Student: A tyrosine is the only aromatic residue in this largely helical, alanine-rich site on a DUF4936 family protein from Roseateles. What does such a surface ask of an 89-residue minibinder?

The target sequence is: MNTAGLLPELYVYYRVDAAQAEAALRAFDQAGLGFNGPRLLRREHESPGQQTWMEIHCGAQAQESEAKLAALLAPYISGARHIERFLPLRPAHSPQVKAP

The starting binder is: MKLKDYLKEKGPNSPLKLFDKETKIKYYVSYAEDEETGEPYINAALQNDKGEQLKDKNGNPIILSIKGDVEEMTEEEIIEEYRKKLKLQ

Backbone model:
């Protein structure tokens, strides 16, 4: 399979004060990364007052988009950004099963 | 304190928060390395003292970068360099 060119993916997580979460979302949107930007997720269950966010950056722009968000989101995070790099073992796209 | 001392104590992924008393600008400074060259640099997002993101004339958030011997810079040197770059906006 021709997946030798698959790029590292960055999984980034940190804490955001719940009172600042709306402002942090606005800052994320202002980065202008659009639908091709990283996925942004929040931990489903956690104590009130703090949210744990996860960014998943894929593709050739992953490191650049991560660096931009690191600066823009810094006002709203508590502590450090935790960054883990992964190499995909499979491409993101799967063959579709065609209807009969 | 030099940036390298901060990075050693807090790690490269902990934003450095600086305040410029002259301009009342808050600098949220993040360390990064150029993917191709490995050259270190620091990006800063800027807020006024009301917590509002500073934006350029096109409405985009202002992000300023300093490259070079950034690890040897003190906090005052970092603020001074960002102040110079902001004036060029």
């Amino acid at each position: 399979m021709n997946t030798a060119g698959l790029l590292p993916e960055l999984y980034v997580y940190y804490r955001v004060d719940a009172a600042q979460a709306e402002a942090a979302l606005r800052a994320f949107d202002q980065a202008g990364l659009g639908f091709n930007g990283p996925r942004l997720l929040r931990r489903e269950h956690e104590s009130p007052g703090q949210q744990t966010w996860m960014e998943i950056h894929c593709g050739a722009q992953a490191q650049e988009s991560e660096a931009k968000l690191a600066a823009l989101l810094a006002p709203y995070i508590s502590g450090a950004r935790h960054i883990e790099r992964f190499l995909p073992l499979r491409p993101a796209h799967s063959p579709q099963v065609k209807a009969p | 304190m030099k940036l390298k001392d901060y990075l050693k104590e807090k790690g490269p992924n902990s934003p450095l928060k600086l305040f410029d008393k002259e301009t009342k600008i808050k600098y949220y400074v993040s360390y990064a390395e150029d993917e191709e060259t490995g050259e270190p640099y620091i990006n800063a997002a800027l807020q006024n003292d009301k917590g509002e993101q500073l934006k350029d004339k096109n409405g985009n958030p202002i992000i300023l970068s300093i490259k070079g011997d950034v690890e040897e810079m003190t906090e005052e040197e970092i603020i001074e360099e960002y102040r110079k770059k902001l004036k060029l906006q």

Tutor: We can follow swaps in the binder, comparing each trial with the best design so far, the reference. All structures and binding effects here are computed estimates, with no experimental test behind them.

Student: The first trial pairs p.Ser14Met with p.Ser30Val. Loop residue Ser14 grazes target Ala80, while strand residue Ser30 rests on target Ala70 and hydrogen-bonds to its backbone. What happens?

Tutor: The pair is predicted to be highly advantageous and becomes the reference. Met14 lies against target Gly79 and Ala80, and Val30 covers target Ala70 and Ala71. Nonpolar side chains plausibly suit these small residues, though neither swap can take the credit alone.

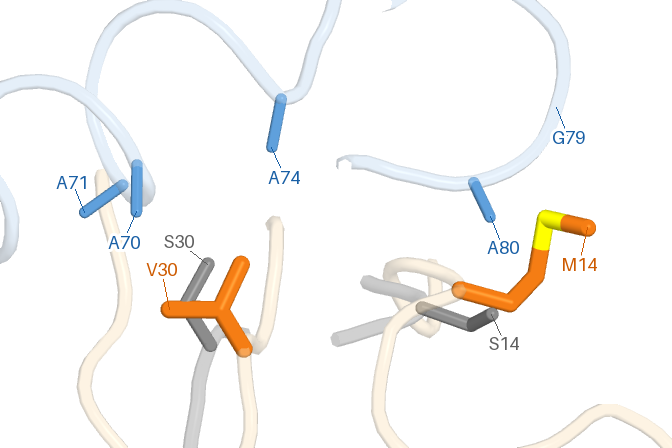
The swaps p.Ser30Val and p.Ser14Met, old side chains gray and new ones orange, with target Ala70, Ala71, Gly79 and Ala80 in blue. Dashes in these pictures mark polar contacts in a single prediction; only those that persist from model to model count as bonds in the text.

Student: What about p.Tyr28Arg with p.Glu35Trp? Tyr28 lies over target Ala74 and Pro75, and Glu35 hydrogen-bonds to target Gln63 and forms a salt bridge with target Arg85.

Tutor: This is far inferior by the score, and the binder has no reliable placement. Removing an aromatic ring from a nonpolar patch could be costly, as could adding bulk at position 35.

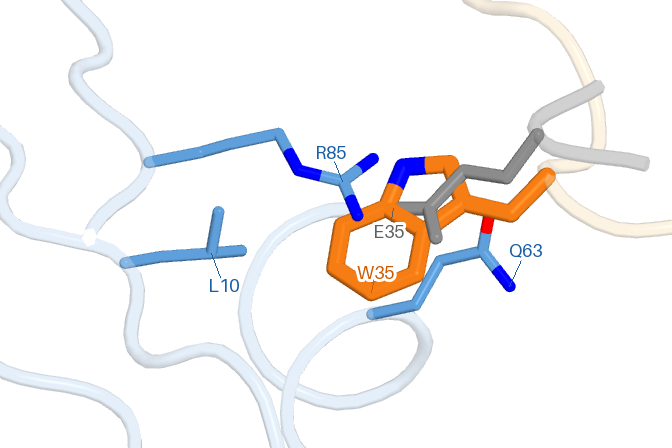
The swap p.Glu35Trp beside target Leu10, Gln63 and Arg85.

Student: Take p.Gln47Ser with p.Ile63Trp. Gln47 touches target Pro75 and hydrogen-bonds to that tyrosine, Tyr76. The binder's Ile63 meets target Lys68, Ala71 and Leu72.

Tutor: The variant is predicted to bind much more weakly, and its contacts are uncertain. Tryptophan may be too large against the helix, while serine has less reach than glutamine.

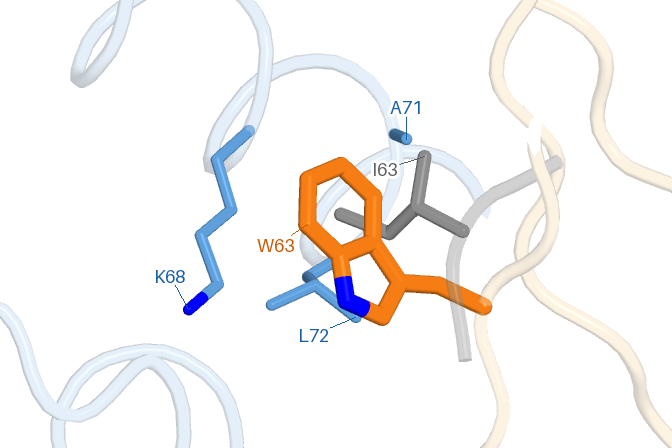
The swap p.Ile63Trp near target Lys68, Ala71 and Leu72.

Student: And p.Pro61His alone? This loop proline sits against target Gln30 and Leu72.

Tutor: It is predicted to be severely damaging. Histidine keeps both partners, reaches target Ala27 and hydrogen-bonds to Gln30, but elsewhere the binder's Gln47 loses its bond to target Tyr76, and its Gln53 switches from the target's Leu72 backbone to Tyr76. Proline's rigidity may hold the loop in a useful shape.

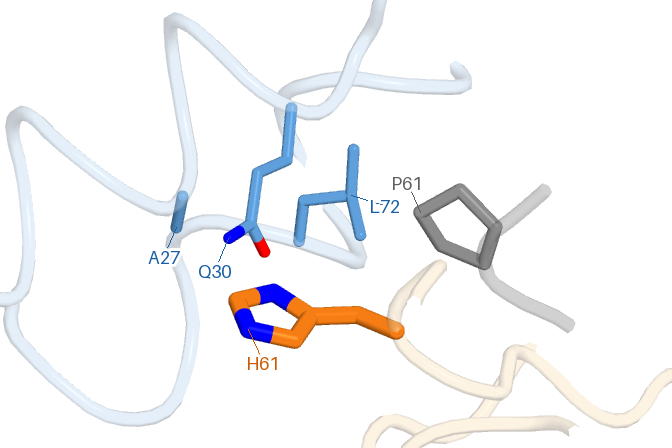
The swap p.Pro61His with target Ala27, Gln30 and Leu72.

Student: Now p.Met14Tyr, p.Asn43Phe and p.Ala45Met. Met14 touches target Gly79 and Ala80. On the third strand, Asn43 skims target Ala67 and Ala71, and Ala45 fits against target Ala71 and Leu72.

Tutor: Binding is predicted to be far weaker, with no convincing arrangement of the complex. All three side chains grow, and I suspect the strand lies too near the helix for that bulk.

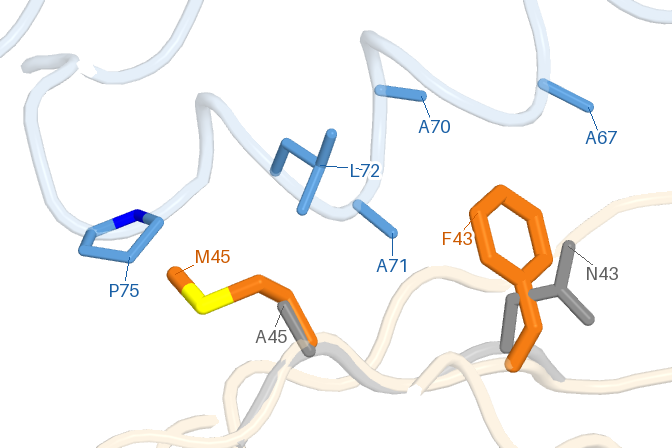
The swaps p.Ala45Met and p.Asn43Phe, overlaid on the earlier pose, with target Ala67, Ala71 and Leu72.

Student: How about p.Glu35Asn with p.Ala45Arg? Glu35 engages target Gln63 and Arg85, and Ala45 faces target Ala71 and Leu72.

Tutor: By the score it is greatly inferior, and the docking is unresolved. Arginine probably fits poorly in a snug nonpolar spot, although the swap at position 35 may contribute.

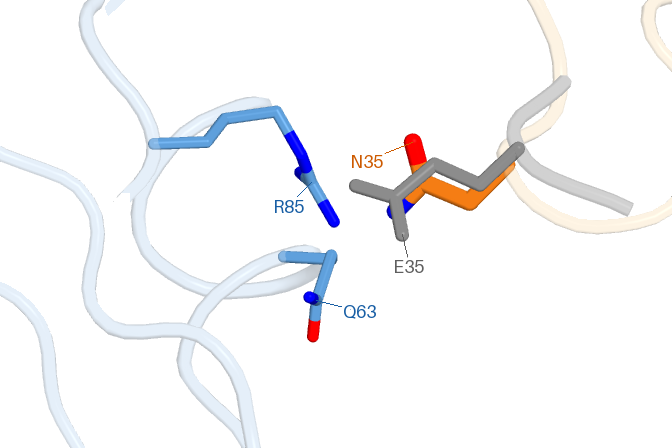
The swap p.Glu35Asn, overlaid on the earlier pose, with target Gln63 and Arg85.

Student: Consider p.Asn13Ile, p.Gln53Arg and p.Ile63Phe, all in loops. Asn13 touches target Arg81, and their backbones hydrogen-bond. Gln53 bonds to the backbone of target Leu72, and Ile63 contacts target Lys68, Ala71 and Leu72.

Tutor: Together they are predicted to be very damaging. No trustworthy complex emerges, so crowding by phenylalanine or loss of the glutamine's bond are only guesses.

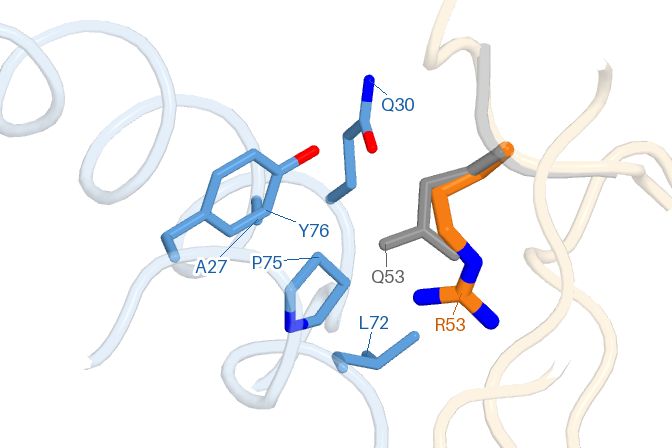
The swap p.Gln53Arg, overlaid on the earlier pose, near target Leu72, Pro75 and Tyr76.

Student: What if p.Asn13Ile, at that contact with target Arg81, comes with p.Lys55His instead? Lys55 only brushes target Gln30.

Tutor: That is also far inferior by the score, again without a dependable placement. The shared isoleucine is a suspect, since branching near the backbone restricts loop shapes, but it is never tried alone.

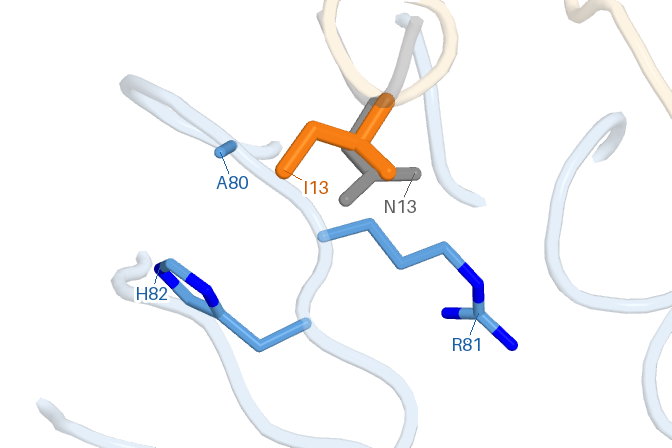
The swap p.Asn13Ile beside target Ala80, Arg81 and His82.

Student: Then there is p.Val30Ala, where valine covers target Ala70 and Ala71.

Tutor: This is predicted to bind more tightly and becomes the reference. Alanine keeps both contacts. The binder's Asn43 gains a hydrogen bond to the backbone of target Ala67, and its Glu33 backbone bonds to target Gln63, though its Gln53 loses the bond to target Leu72. A smaller side chain may let the sheet settle closer to the helix.

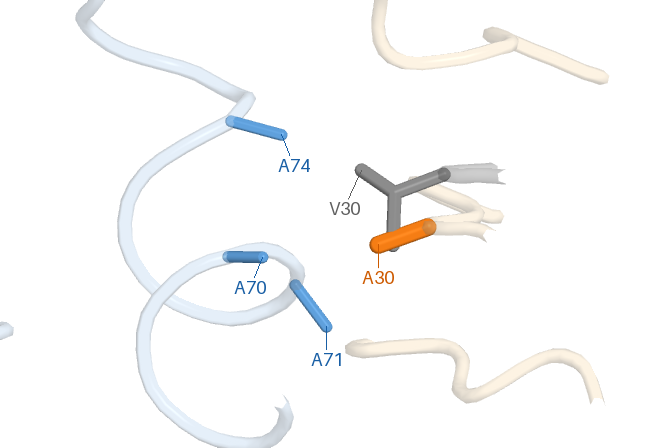
The swap p.Val30Ala facing target Ala70, Ala71 and Ala74.

Student: What of p.Met14Ile, p.Pro61Trp and p.Ile63Leu? On the target, Met14 meets Gly79 and Ala80, Pro61 meets Gln30 and Leu72, and Ile63 meets Lys68 and Leu72.

Tutor: They are predicted to be tolerated, with no real gain, so the reference stays. Ile14 retains target Ala80, Trp61 lies on target Ala27 and Gln30, and Leu63 keeps the same partners. Proline is thus replaceable in this combination, perhaps because tryptophan's broad face compensates in a way histidine cannot.

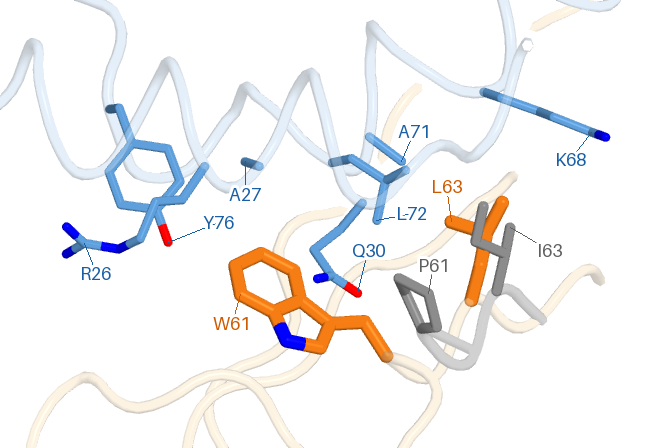
The swaps p.Pro61Trp and p.Ile63Leu with target Ala27, Gln30, Lys68 and Leu72.

Student: And p.Glu35Phe with p.Glu80Lys? Glu35 touches target Gln63 and pairs with target Arg85, while the binder's helical Glu80 has no lasting target contact.

Tutor: The score is about level, and neither is kept. Phe35 rests against target Leu10, Gln63 and Arg85, its backbone bonding to Gln63, and Lys80 stays out of contact. The new packing may offset the lost salt bridge.

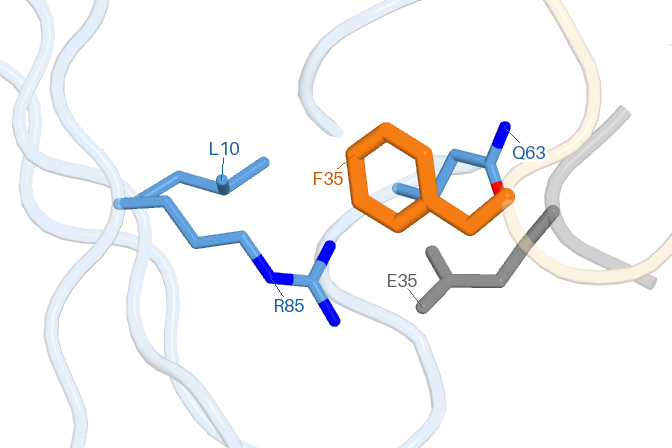
The swap p.Glu35Phe among target Leu10, Gln63 and Arg85.

Student: Next come p.Pro15Ala, p.Asp34Asn and p.Ile63Val. Pro15 contacts target Ala74 and Ile77, Asp34 grazes target Gln63, and Ile63 leans on target Lys68 and Leu72.

Tutor: This set is superior by the score, and all three enter the reference. Ala15 only skims target Ala74, Asn34 remains marginal, and Val63 keeps both partners. The binder's Tyr41 gains a hydrogen bond to target Gln63. A subtle repositioning could be responsible, but the contacts single out no swap.

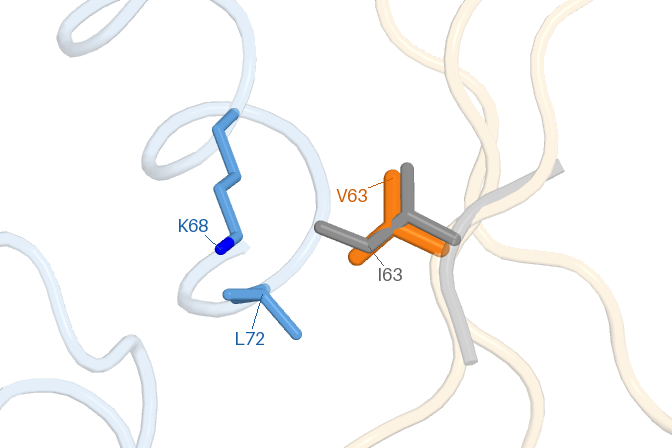
The swap p.Ile63Val against target Lys68 and Leu72.

Student: Suppose p.Gln47Arg comes with p.Val63Ile. Gln47 now touches target Pro75, and Val63 touches target Lys68 and Leu72.

Tutor: The pair is predicted to bind far more weakly. Arg47 contacts target Pro75 and Tyr76 and hydrogen-bonds to the tyrosine, Ile63 keeps valine's partners, and the binder's Tyr41 loses its bond to target Gln63. Earlier references carry isoleucine, which casts some suspicion on arginine, but the contacts hardly explain so large a drop.

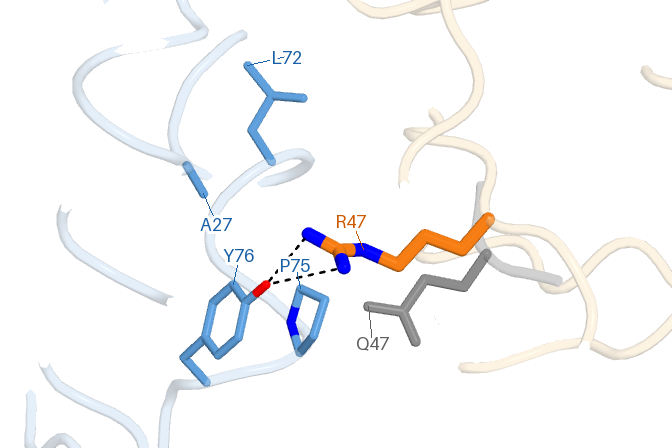
The swap p.Gln47Arg near target Pro75 and Tyr76.

Student: How do p.Tyr28Leu, p.Glu33Tyr and p.Lys55Tyr fare? Tyr28 covers target Ala74 and Pro75, the Glu33 backbone bonds to target Gln63, and Lys55 just reaches target Gln30.

Tutor: They are predicted to be strongly damaging, leaving the binding geometry undefined. Both trials that remove Tyr28 go badly, suggesting that its ring matters, though each includes other swaps.

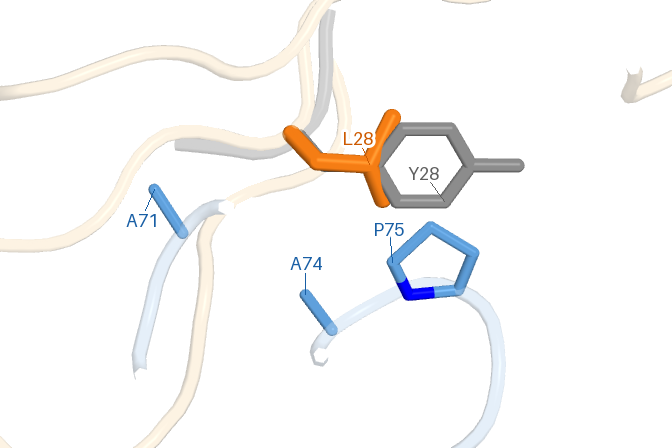
The swap p.Tyr28Leu with target Ala71, Ala74 and Pro75.

Student: What about p.Ala30Glu, p.Glu33Asp and p.Val63Ile? Ala30 faces target Ala70 and Ala71, Glu33 has its backbone bond to target Gln63, and Val63 meets target Lys68 and Leu72.

Tutor: The result is much inferior by the score, with no credible docked structure. Glutamate is my main suspect, because burying a charge against alanines is usually expensive.

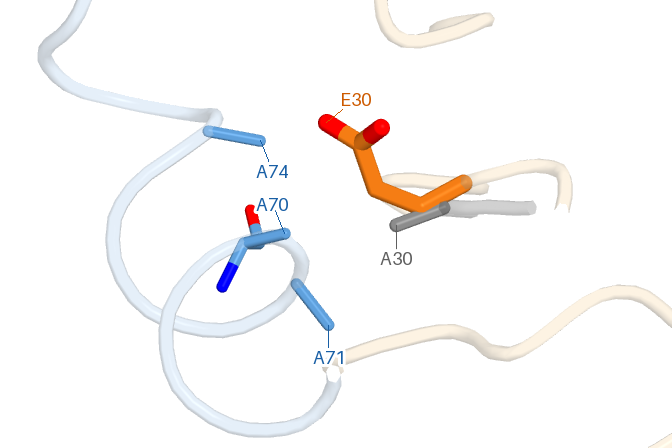
The swap p.Ala30Glu opposite target Ala70, Ala71 and Ala74.

Student: And p.Asn13Leu, p.Glu33Asp and p.Asn60Ala? Asn13 and Glu33 bond through their backbones to target Arg81 and Gln63 respectively, and Asn60 has no consistent partner.

Tutor: This variant is predicted to bind more weakly. Both backbone bonds survive, but Leu13 no longer nestles against target Arg81, and the binder's Tyr41 loses its bond to target Gln63. Either loss might contribute.

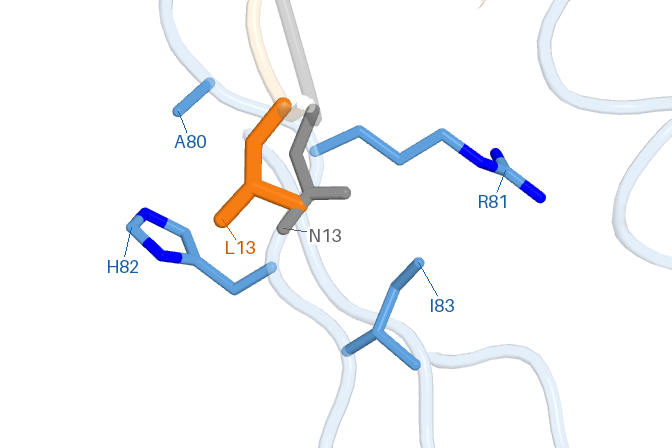
The swap p.Asn13Leu near target Ala80, Arg81 and Ile83.

Student: Take p.Ala44Trp with p.Gln53Val. Ala44 hardly reaches target Ala71, and Gln53 again hydrogen-bonds to the backbone of target Leu72.

Tutor: These are predicted to be heavily damaging, and the binder's position is unclear. Valine's side chain cannot make that bond, and tryptophan might disrupt the binder's own fold.

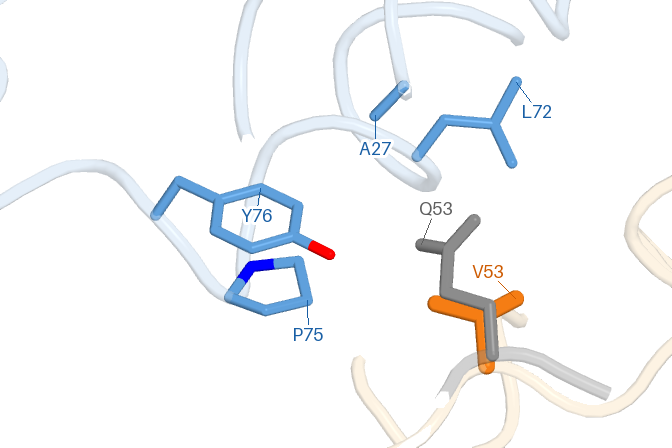
The swap p.Gln53Val with target Ala27, Leu72, Pro75 and Tyr76.

Student: What does p.Asn13Phe do alone, given that Asn13 lies against target Arg81 and bonds to its backbone?

Tutor: It is inferior by the score. The backbone bond persists, while the packing moves from target Arg81 to Ile83. A small polar residue seems to suit this loop better, consistent with the isoleucine and leucine trials.

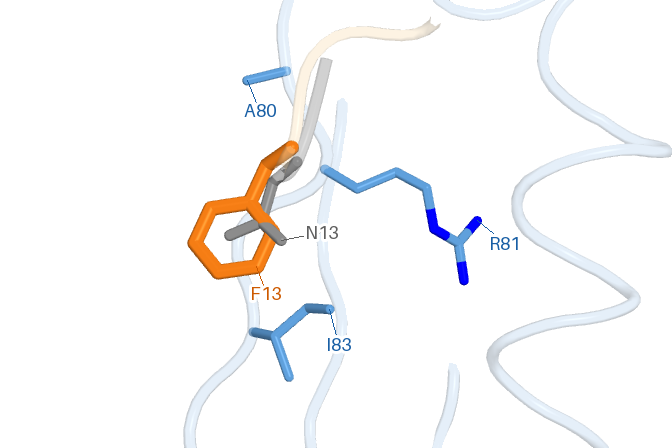
The swap p.Asn13Phe beside target Ala80, Arg81 and Ile83.

Student: And p.Met14Ala, where methionine touches target Gly79 and Ala80?

Tutor: It is predicted to be tolerated, with little change, and the reference stands. Ala14 makes no stable contact, and the binder's Asn13 loses its backbone bond to target Arg81, while its Gln47 regains a bond to target Tyr76. Methionine's packing appears dispensable here.

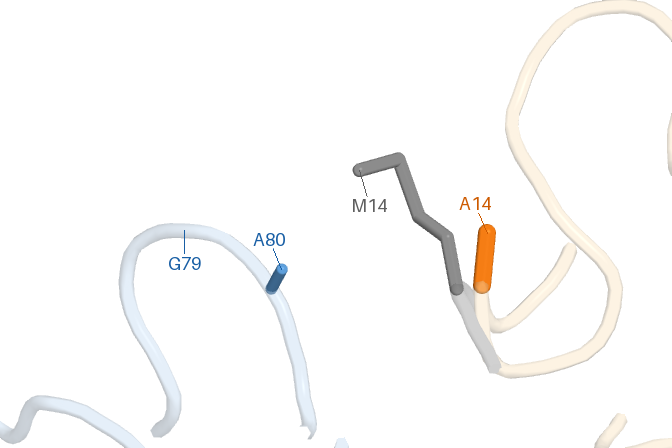
The swap p.Met14Ala near target Gly79 and Ala80.

Student: Which design is best overall?

Tutor: The reference carrying p.Ser14Met, p.Pro15Ala, p.Ser30Ala, p.Asp34Asn and p.Ile63Val. It is far superior to the start by the score, and its interface is predicted with confidence.

Its sequence is: MKLKDYLKEKGPNMALKLFDKETKIKYYVAYAENEETGEPYINAALQNDKGEQLKDKNGNPIVLSIKGDVEEMTEEEIIEEYRKKLKLQ

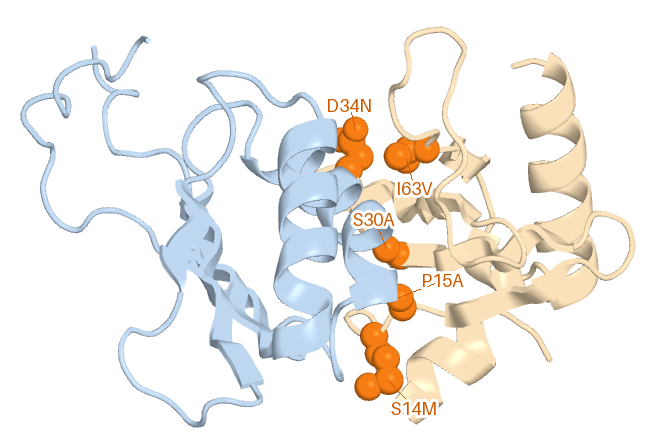
The final complex, with the target pale blue, the binder pale orange and side chains that differ from the start as orange spheres.

Student: So what does this target want from a binder?

Tutor: The predictions favor a close, nonpolar fit along the target helix from Lys68 to Pro75. The clearest evidence is for alanine at binder position 30. Combined trials also point to a small Ala45, an aromatic Tyr28 and a modest aliphatic residue such as valine at 63.

Around that core, they favor polar binder residues: Asn13 at target Arg81, Tyr41 and the Glu33 backbone at target Gln63, and Asn43 and Gln53 along the helix backbone. Binder positions 14 and 35 allow some variety.

They argue against histidine at 61 and large hydrophobic residues at 13, and, less directly, against arginine at 47, bulk or charge at 30 and 45, and aromatic rings at 63. In these models, a snug fit seems to count for more than extra contacts.